The target was an HTH asnC-type domain-containing protein.

Target sequence: MENGRLANTELADLVGLSPSPCLRRVRQLESSGVITGYHAAADPTAIGRGFHVLLHVEMAAQDKGTIEAFEAAVTELDEVVHCLRLFGQPDYLLWVAVPDLQTYERFYMAELTGLPGVARTNSQFTMKTIKSTPGLPIPSP

Starting nanobody, numbered sequentially along the chain: QVQLQESGGGLVQPGGSLRLSCAASGTTVEDYALGWYRQAPGKERELVASIKVTGKIYYAESVEGRFTISRDNVKNTLYLQMNSLKPEDTAMYYCRDNYHESWGQGTQVTVSS

Computed backbone of the complex, before any changes:
């Protein structure tokens, strides 16, 4: 995962070519700061994150202290991969990623129902993930 | 059918103490997350204290160090020990079961000199 690209010299040797202008262009992008790093992506199922639930949360109290306590508690939960505070309804949307439904039920009962200030939750189970983008896509010229 | 019945409220002088009780039926304090809320006249409801199924406890900053939440699994009762009471603690206090989305009727706490 950490090594997401082949060096141009290694590729050039494999195909019997000298290092190309492509290598110069990549190095130029790196030195200018356009390329800031490289990412690997993991199969969610392989890392035990293949079962996704969208949890809708309505709060029973809206005071600053309760909101801060809720948000702090949620950020401690590794199973919650995104948490958004929304205008309108619901008050929060949580994206929960766990291995399976039984794991979700245990996590829900142990951690989610007791989050500070929760009034109501609605779990929306996903059927299939169609598109997932771990980084920002580079716009086409 | 979940029923939550609060008791132990009353009139107390500043600096005094009260112990609130929430007797539960149709649910359990051991297996479900319960908590205490309060609402003063003209104010928004606020969370006072809660306890997760795991036993992890939250306190509102305004009551931390003065209030203690606890549960008795045998009596199926949630408690709130309130010490060093202030006039700002005057409110109707409610017990809530988060999973069943159920409220008690409330018990009034009044702190006045």
């Amino acid at each position: 995962m950490e090594n997401g690209r082949l060096a141009n010299t290694e590729l050039a040797d494999l195909v019997g070519l000298s290092p190309s202008p492509c290598l110069r262009r990549v190095r130029q992008l790196e030195s200018s700061g356009v390329i800031t790093g490289y990412h690997a992506a993991a199969d969610p199922t392989a890392i035990g994150r293949g079962f996704h639930v969208l949890l809708h949360v309505e709060m029973a109290a809206q005071d600053k202290g309760t909101i801060e306590a809720f948000e702090a508690a949620v950020t401690e939960l590794d199973e919650v991969v995104h948490c958004l505070r929304l205008f309108g309804q619901p008050d929060y949307l949580l994206w929960v990623a766990v291995p399976d439904l039984q794991t979700y039920e245990r996590f829900y009962m142990a951690e989610l129902t007791g989050l500070p200030g929760v009034a109501r939750t609605n779990s929306q189970f996903t059927m299939k993930t169609i598109k997932s983008t771990p980084g920002l896509p580079i716009p086409s010229p | 059918q979940v029923q939550l019945q609060e008791s132990g409220g009353g009139l107390v002088q500043p600096g005094g103490s009260l112990r609130l009780s929430c007797a539960a039926s149709g649910t359990t304090v051991e297996d479900y997350a319960l908590g205490w809320y309060r609402q003063a006249p003209g104010k928004e409801r606020e969370l006072v204290a809660s306890i997760k199924v795991t036993g992890k406890i939250y306190y509102a900053e305004s009551v931390e160090g003065r209030f203690t939440i606890s549960r008795d699994n045998v009596k199926n009762t949630l408690y709130l020990q309130m010490n060093s009471l202030k006039p700002e603690d005057t409110a109707m206090y409610y017990c809530r079961d988060n999973y069943h989305e159920s409220w008690g009727q409330g018990t009034q706490v009044t702190v006045s000199s």

Every structure and effect described here was predicted by computation rather than measured.

The first step, Tyr58Leu+Asn98Asp, was predicted to weaken binding greatly relative to the starting nanobody. Tyr58 in CDR2 had rested against the target's Ala69 and Pro116, while Asn98 in CDR3 had hydrogen-bonded to the backbone of target Thr113. The variant could not be placed reliably on the target. Leucine lacks the flat ring, and aspartate cannot donate a hydrogen bond as an amide does, so either substitution could have been responsible.

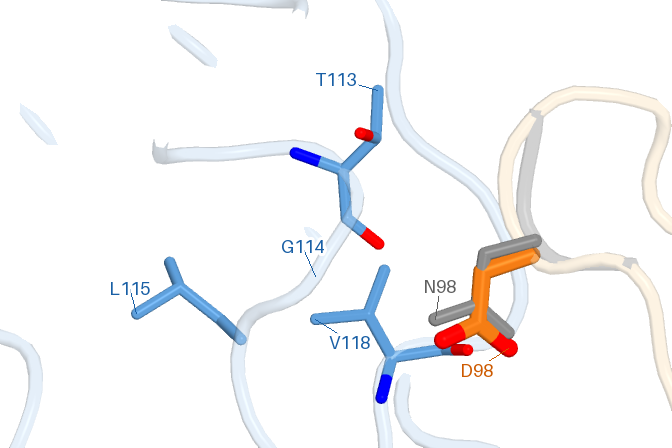
Asn98Asp is overlaid on the earlier pose, with the old side chain gray, the new one orange, and target Thr113, Gly114, Leu115 and Val118 blue. Each close-up shows one of several predicted models, with close polar atoms joined by dashes; some don't hold up in repeat predictions, and the text doesn't count them.

With Arg96Lys, predicted affinity fell sharply. This CDR3 arginine had hydrogen-bonded to the target backbone at Val118 and Ala119 and lain against Ala119; with lysine, the binding arrangement became uncertain. Since the charge was preserved, the reach and multiple hydrogen-bond donors of arginine probably mattered.

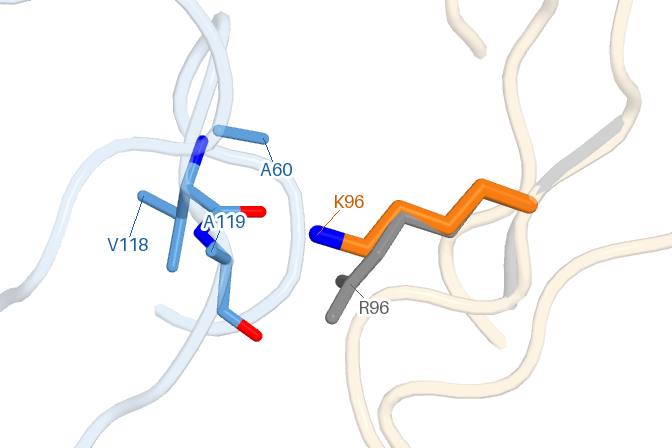
Arg96Lys is overlaid on the earlier pose beside target Ala60, Val118 and Ala119.

Ser50Arg was strongly disfavored by the calculation. The small CDR2 serine had only grazed target Gly114, and the arginine variant had no dependable placement. A light contact need not mean spare room, and a long, charged side chain may have crowded the target backbone.

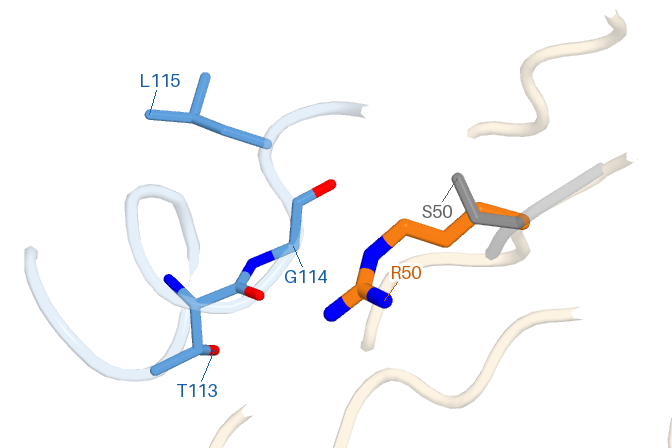
Ser50Arg is superimposed on the earlier pose near target Thr113, Gly114 and Leu115.

Asp31Ser, in CDR1, was predicted to impair binding severely. Asp31 had made only marginal contact with target Met109, yet replacing it left the complex poorly defined. The contacts did not explain so large an effect.

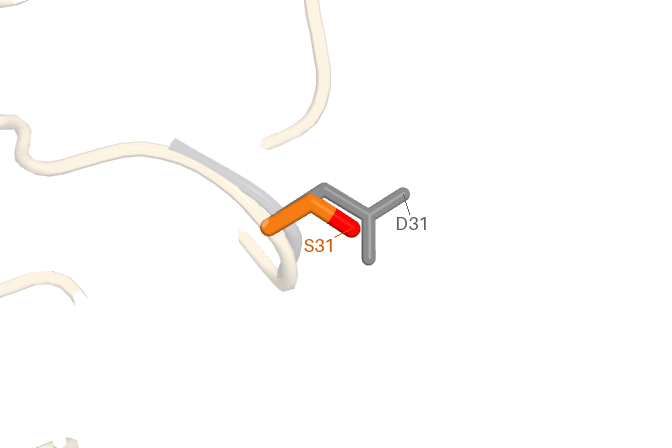
Asp31Ser is overlaid on the earlier pose, with no target residue close enough to draw.

Predicted affinity fell steeply with Tyr58Thr. The nanobody's ring had covered target Ala69 and Pro116, and no reliable complex emerged without it. Threonine retains a hydroxyl but is much shorter, so it probably could not span this nonpolar patch.

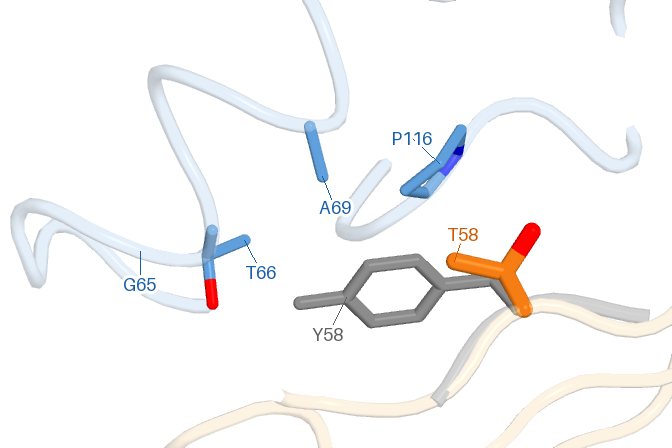
Tyr58Thr is laid onto the earlier pose with target Gly65, Thr66, Ala69 and Pro116.

The next step, Ser50Lys+Lys52Leu, was heavily disfavored. Lys52 in CDR2 had formed a salt bridge with target Glu111 and leaned on target Gly114, which the nanobody's Ser50 also brushed. The variant's position was uncertain. Lost charge pairing at 52, added bulk at 50, or both could have accounted for this.

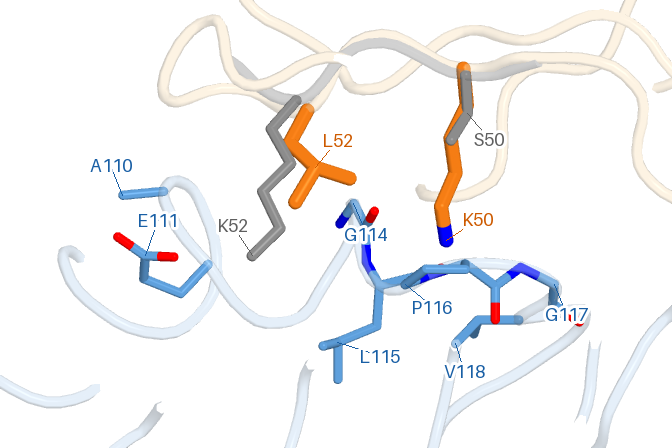
Ser50Lys+Lys52Leu is overlaid on the earlier pose near target Ala110, Glu111 and Gly114 through Val118.

Ser50Tyr was predicted to weaken binding greatly. Serine's slight contact with target Gly114 gave way to an unreliable complex. Because a neutral ring fared as poorly as arginine, size seemed a likelier problem than charge alone.

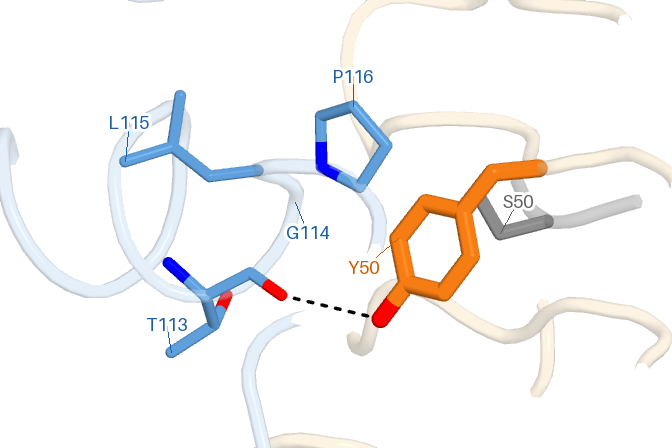
Ser50Tyr is shown with target Thr113, Gly114, Leu115 and Pro116.

The calculation strongly disfavored Lys56Arg. This CDR2 lysine had formed a salt bridge with target Glu76, whereas the variant had no trustworthy placement. Arginine could in principle pair with the same carboxylate, so the contacts offered no clear explanation.

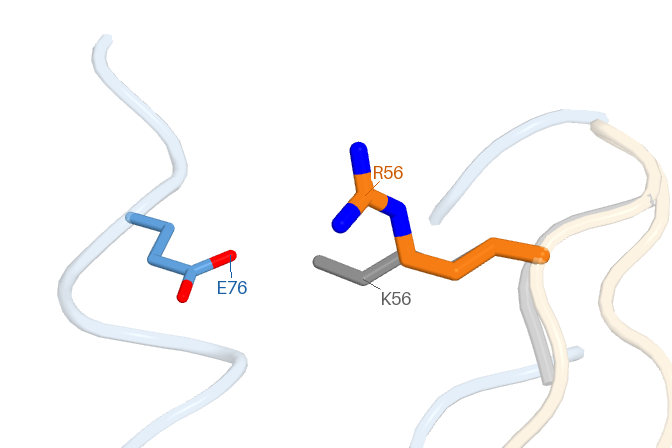
Lys56Arg is superimposed on the earlier pose beside target Glu76.

With Tyr32Gly, predicted affinity fell far below that of the starting nanobody, still the current lead. The CDR1 tyrosine had packed against target Met109, and the glycine variant gave no well-defined complex. Removing the ring probably cost nonpolar contact and may also have loosened the loop.

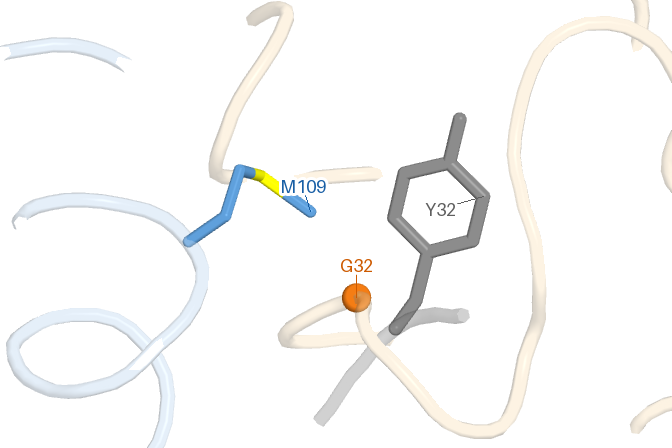
Tyr32Gly is shown beside target Met109.

Val53Ala was predicted to improve binding, and the variant became the current lead. Valine had skimmed target Met109 and Ala110, while alanine lightly touched only Met109. Next door, the nanobody's Lys52 gained a hydrogen bond to the backbone of target Glu111. The smaller side chain may have let CDR2 settle more favorably, with the benefit appearing at a neighboring residue.

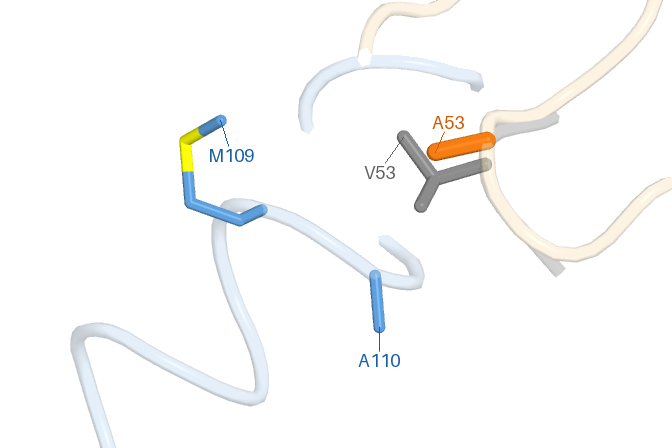
Val53Ala is shown with target Met109 and Ala110.

Glu101Gln, made on the Ala53 lead, was predicted to impair binding severely. Glu101 in CDR3 had lain against target Arg120 and formed a salt bridge with it; the glutamine variant could not be positioned with confidence. Glutamine has nearly the same shape but is neutral, which pointed to the negative charge as the important feature.

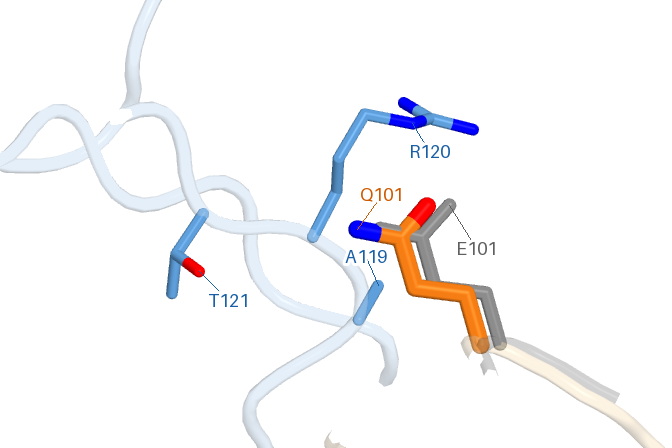
Glu101Gln is shown with target Ala119, Arg120 and Thr121.

Predicted affinity fell sharply with Lys52Leu+Glu101Asp. In the current lead, Lys52 engaged target Glu111 and Gly114, and Glu101 paired with target Arg120. The variant yielded no dependable arrangement. Leucine cannot form a salt bridge, and aspartate may have been too short to maintain one, but this step did not separate their effects.

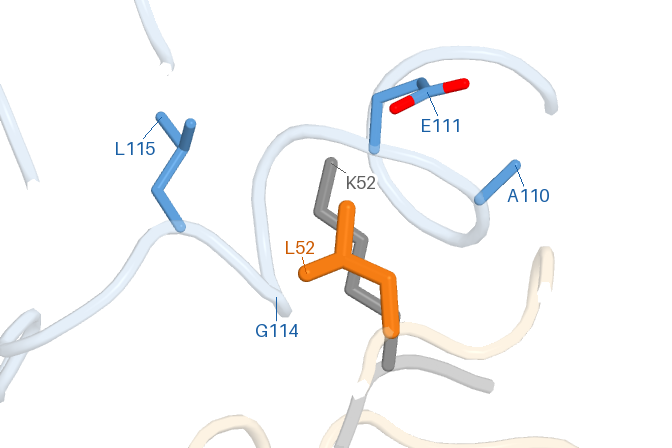
Lys52Leu is shown with target Ala110, Glu111, Gly114 and Leu115.

Tyr99Phe left predicted binding essentially unchanged and was not carried forward. At this CDR3 position, both rings nestled against target Tyr108 and Met109. The hydroxyl therefore appeared dispensable, with the ring supplying the contact.

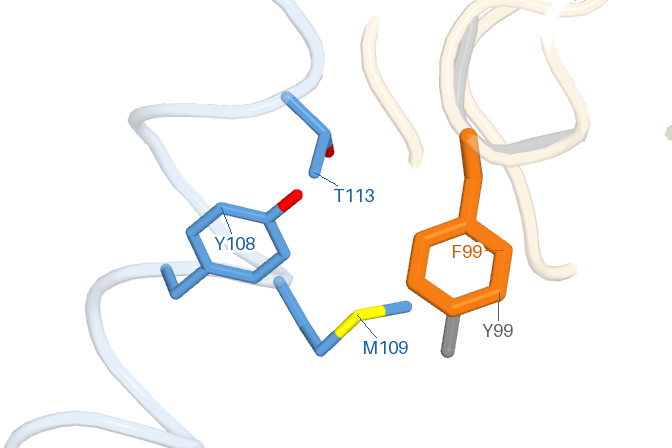
Tyr99Phe is shown with target Tyr108, Met109 and Thr113.

Lys52Arg+Thr54Ser was predicted to strengthen binding, and both substitutions joined Ala53 in the current lead. Arg52 kept the salt bridge to target Glu111 and the packing against Glu111 and Gly114, though not lysine's hydrogen bond to the backbone. Where Thr54 had simply rested on target Ala110, Ser54 also hydrogen-bonded to that residue's backbone, including through its own main chain, and to Glu111.

Nearby, the nanobody's Ala53 settled against Ala110, and its Lys56 switched salt-bridge partners from target Glu76 to Glu111. Framework Tyr37 and Glu46 lost their packing against target Gly117 and Asp63, respectively. A closer polar fit around Ala110 and Glu111 plausibly outweighed those losses, although neither substitution could be credited alone from this step.

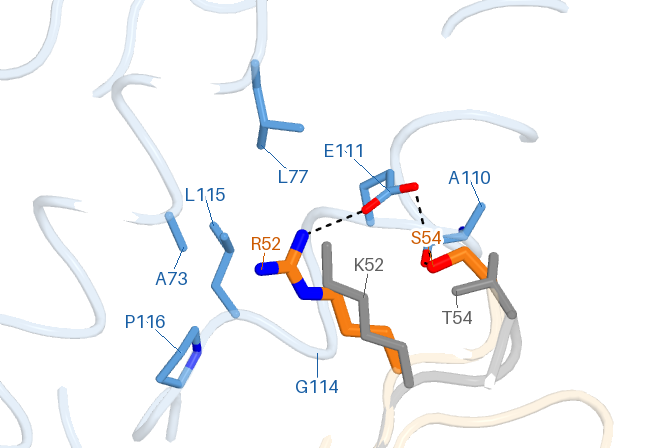
Lys52Arg+Thr54Ser is shown with target residues including Ala110, Glu111 and Gly114.

Ser50Ala+Tyr58Phe was strongly disfavored against the current lead. Ser50 had lightly touched target Gly114 and Pro116, whereas alanine made no consistent contact. Phe58 still covered target Ala69 and Pro116 as tyrosine had. Each substitution removed a hydroxyl, so one or both of those groups may have mattered, but the modest contact changes did not explain the size of the drop.

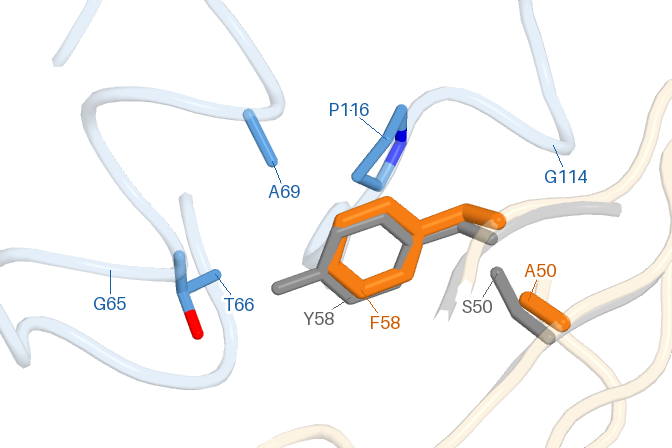
Ser50Ala+Tyr58Phe is shown with target Gly65, Thr66, Ala69, Gly114 and Pro116.

With Leu34Met, predicted affinity rose, and the substitution was kept in the current lead. Neither side chain at this CDR1 position made sustained contact with the target. Elsewhere, the backbone of framework Leu47 gained a hydrogen bond to target Thr66, and framework Trp103 regained the contact with target Ala60 seen in the starting design. The effect was presumably indirect, perhaps because flexible methionine adjusted the nanobody's internal packing.

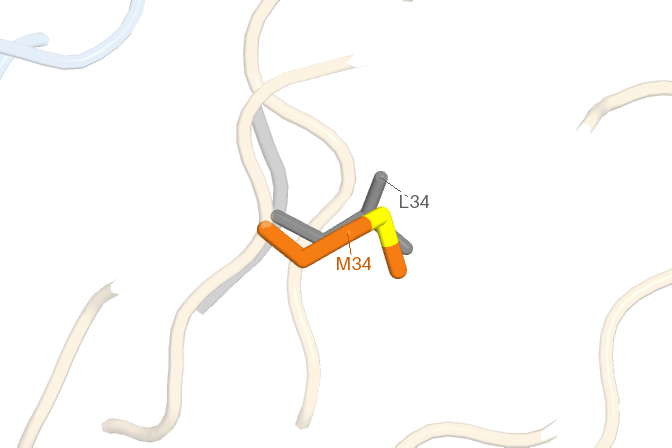
Leu34Met is shown with no target residue near enough to draw.

The reversion Arg52Lys was predicted to weaken binding greatly, so arginine stayed. Lysine retained the salt bridge with target Glu111 and the contact with Gly114, but no longer packed against Glu111. The nanobody's Ala53 lost its packing against target Ala110, and Ser54 lost its hydrogen bonds to that residue's backbone; renewed contact between framework Glu46 and target Asp63 did not compensate. This step isolated position 52 and suggested that, in this background, arginine helped hold the neighboring loop residues against the target as well as supplying charge.

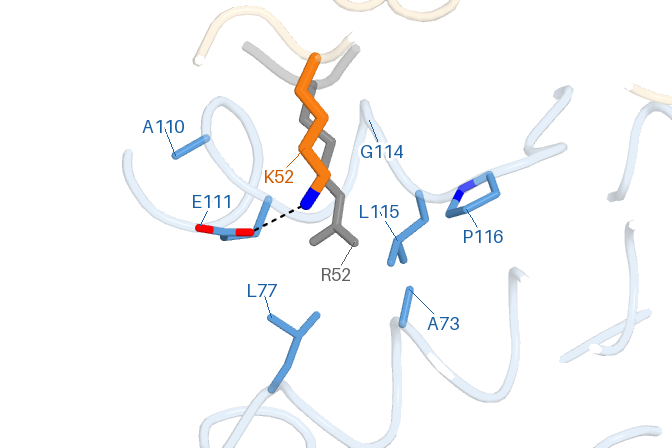
Arg52Lys is shown with target residues including Ala110, Glu111 and Gly114.

The best design overall carried Leu34Met+Lys52Arg+Val53Ala+Thr54Ser. Its interface was modelled with confidence, and the calculation favored it by a wide margin over the starting nanobody.

Final sequence: QVQLQESGGGLVQPGGSLRLSCAASGTTVEDYAMGWYRQAPGKERELVASIRASGKIYYAESVEGRFTISRDNVKNTLYLQMNSLKPEDTAMYYCRDNYHESWGQGTQVTVSS

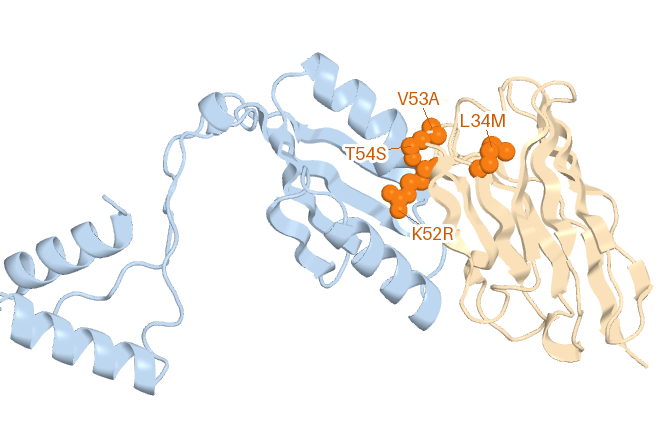
The whole final complex is shown with the target pale blue, the nanobody pale orange, and side chains that differ from the start as orange spheres.

Taken together, the predictions favored a binder that gripped the target from Tyr108 to Arg120, combining hydrogen bonds to exposed backbone with salt bridges at Glu111 and Arg120. In CDR2, the preferred set was arginine at 52 and lysine at 56 facing target Glu111, with small Ala53 and Ser54 close against target Ala110. In CDR3, it was arginine at 96 for the target backbone at Val118 and Ala119, and glutamate at 101 for target Arg120. The nanobody's Asn98 bonded to the backbone of target Thr113, though it was never changed alone.

Around these polar contacts, the predictions favored aromatic rings on the binder: Tyr32 on target Met109, Tyr58 on target Ala69 and Pro116, and either tyrosine or phenylalanine at 99 on target Tyr108 and Met109. Framework Tyr37, Leu47 and Trp103 extended the modelled interface toward target Ala60 and Thr66 but were not varied, and methionine at 34 appeared to help indirectly. The changes to avoid, by these calculations, were bulk at binder position 50, loss of the rings at 32 or 58, loss of the charge at 101, serine at 31, and removal of the hydroxyls at 50 and 58 together. Lysine and arginine were not interchangeable at 52, 56 or 96, where matching the charge alone did not preserve predicted binding.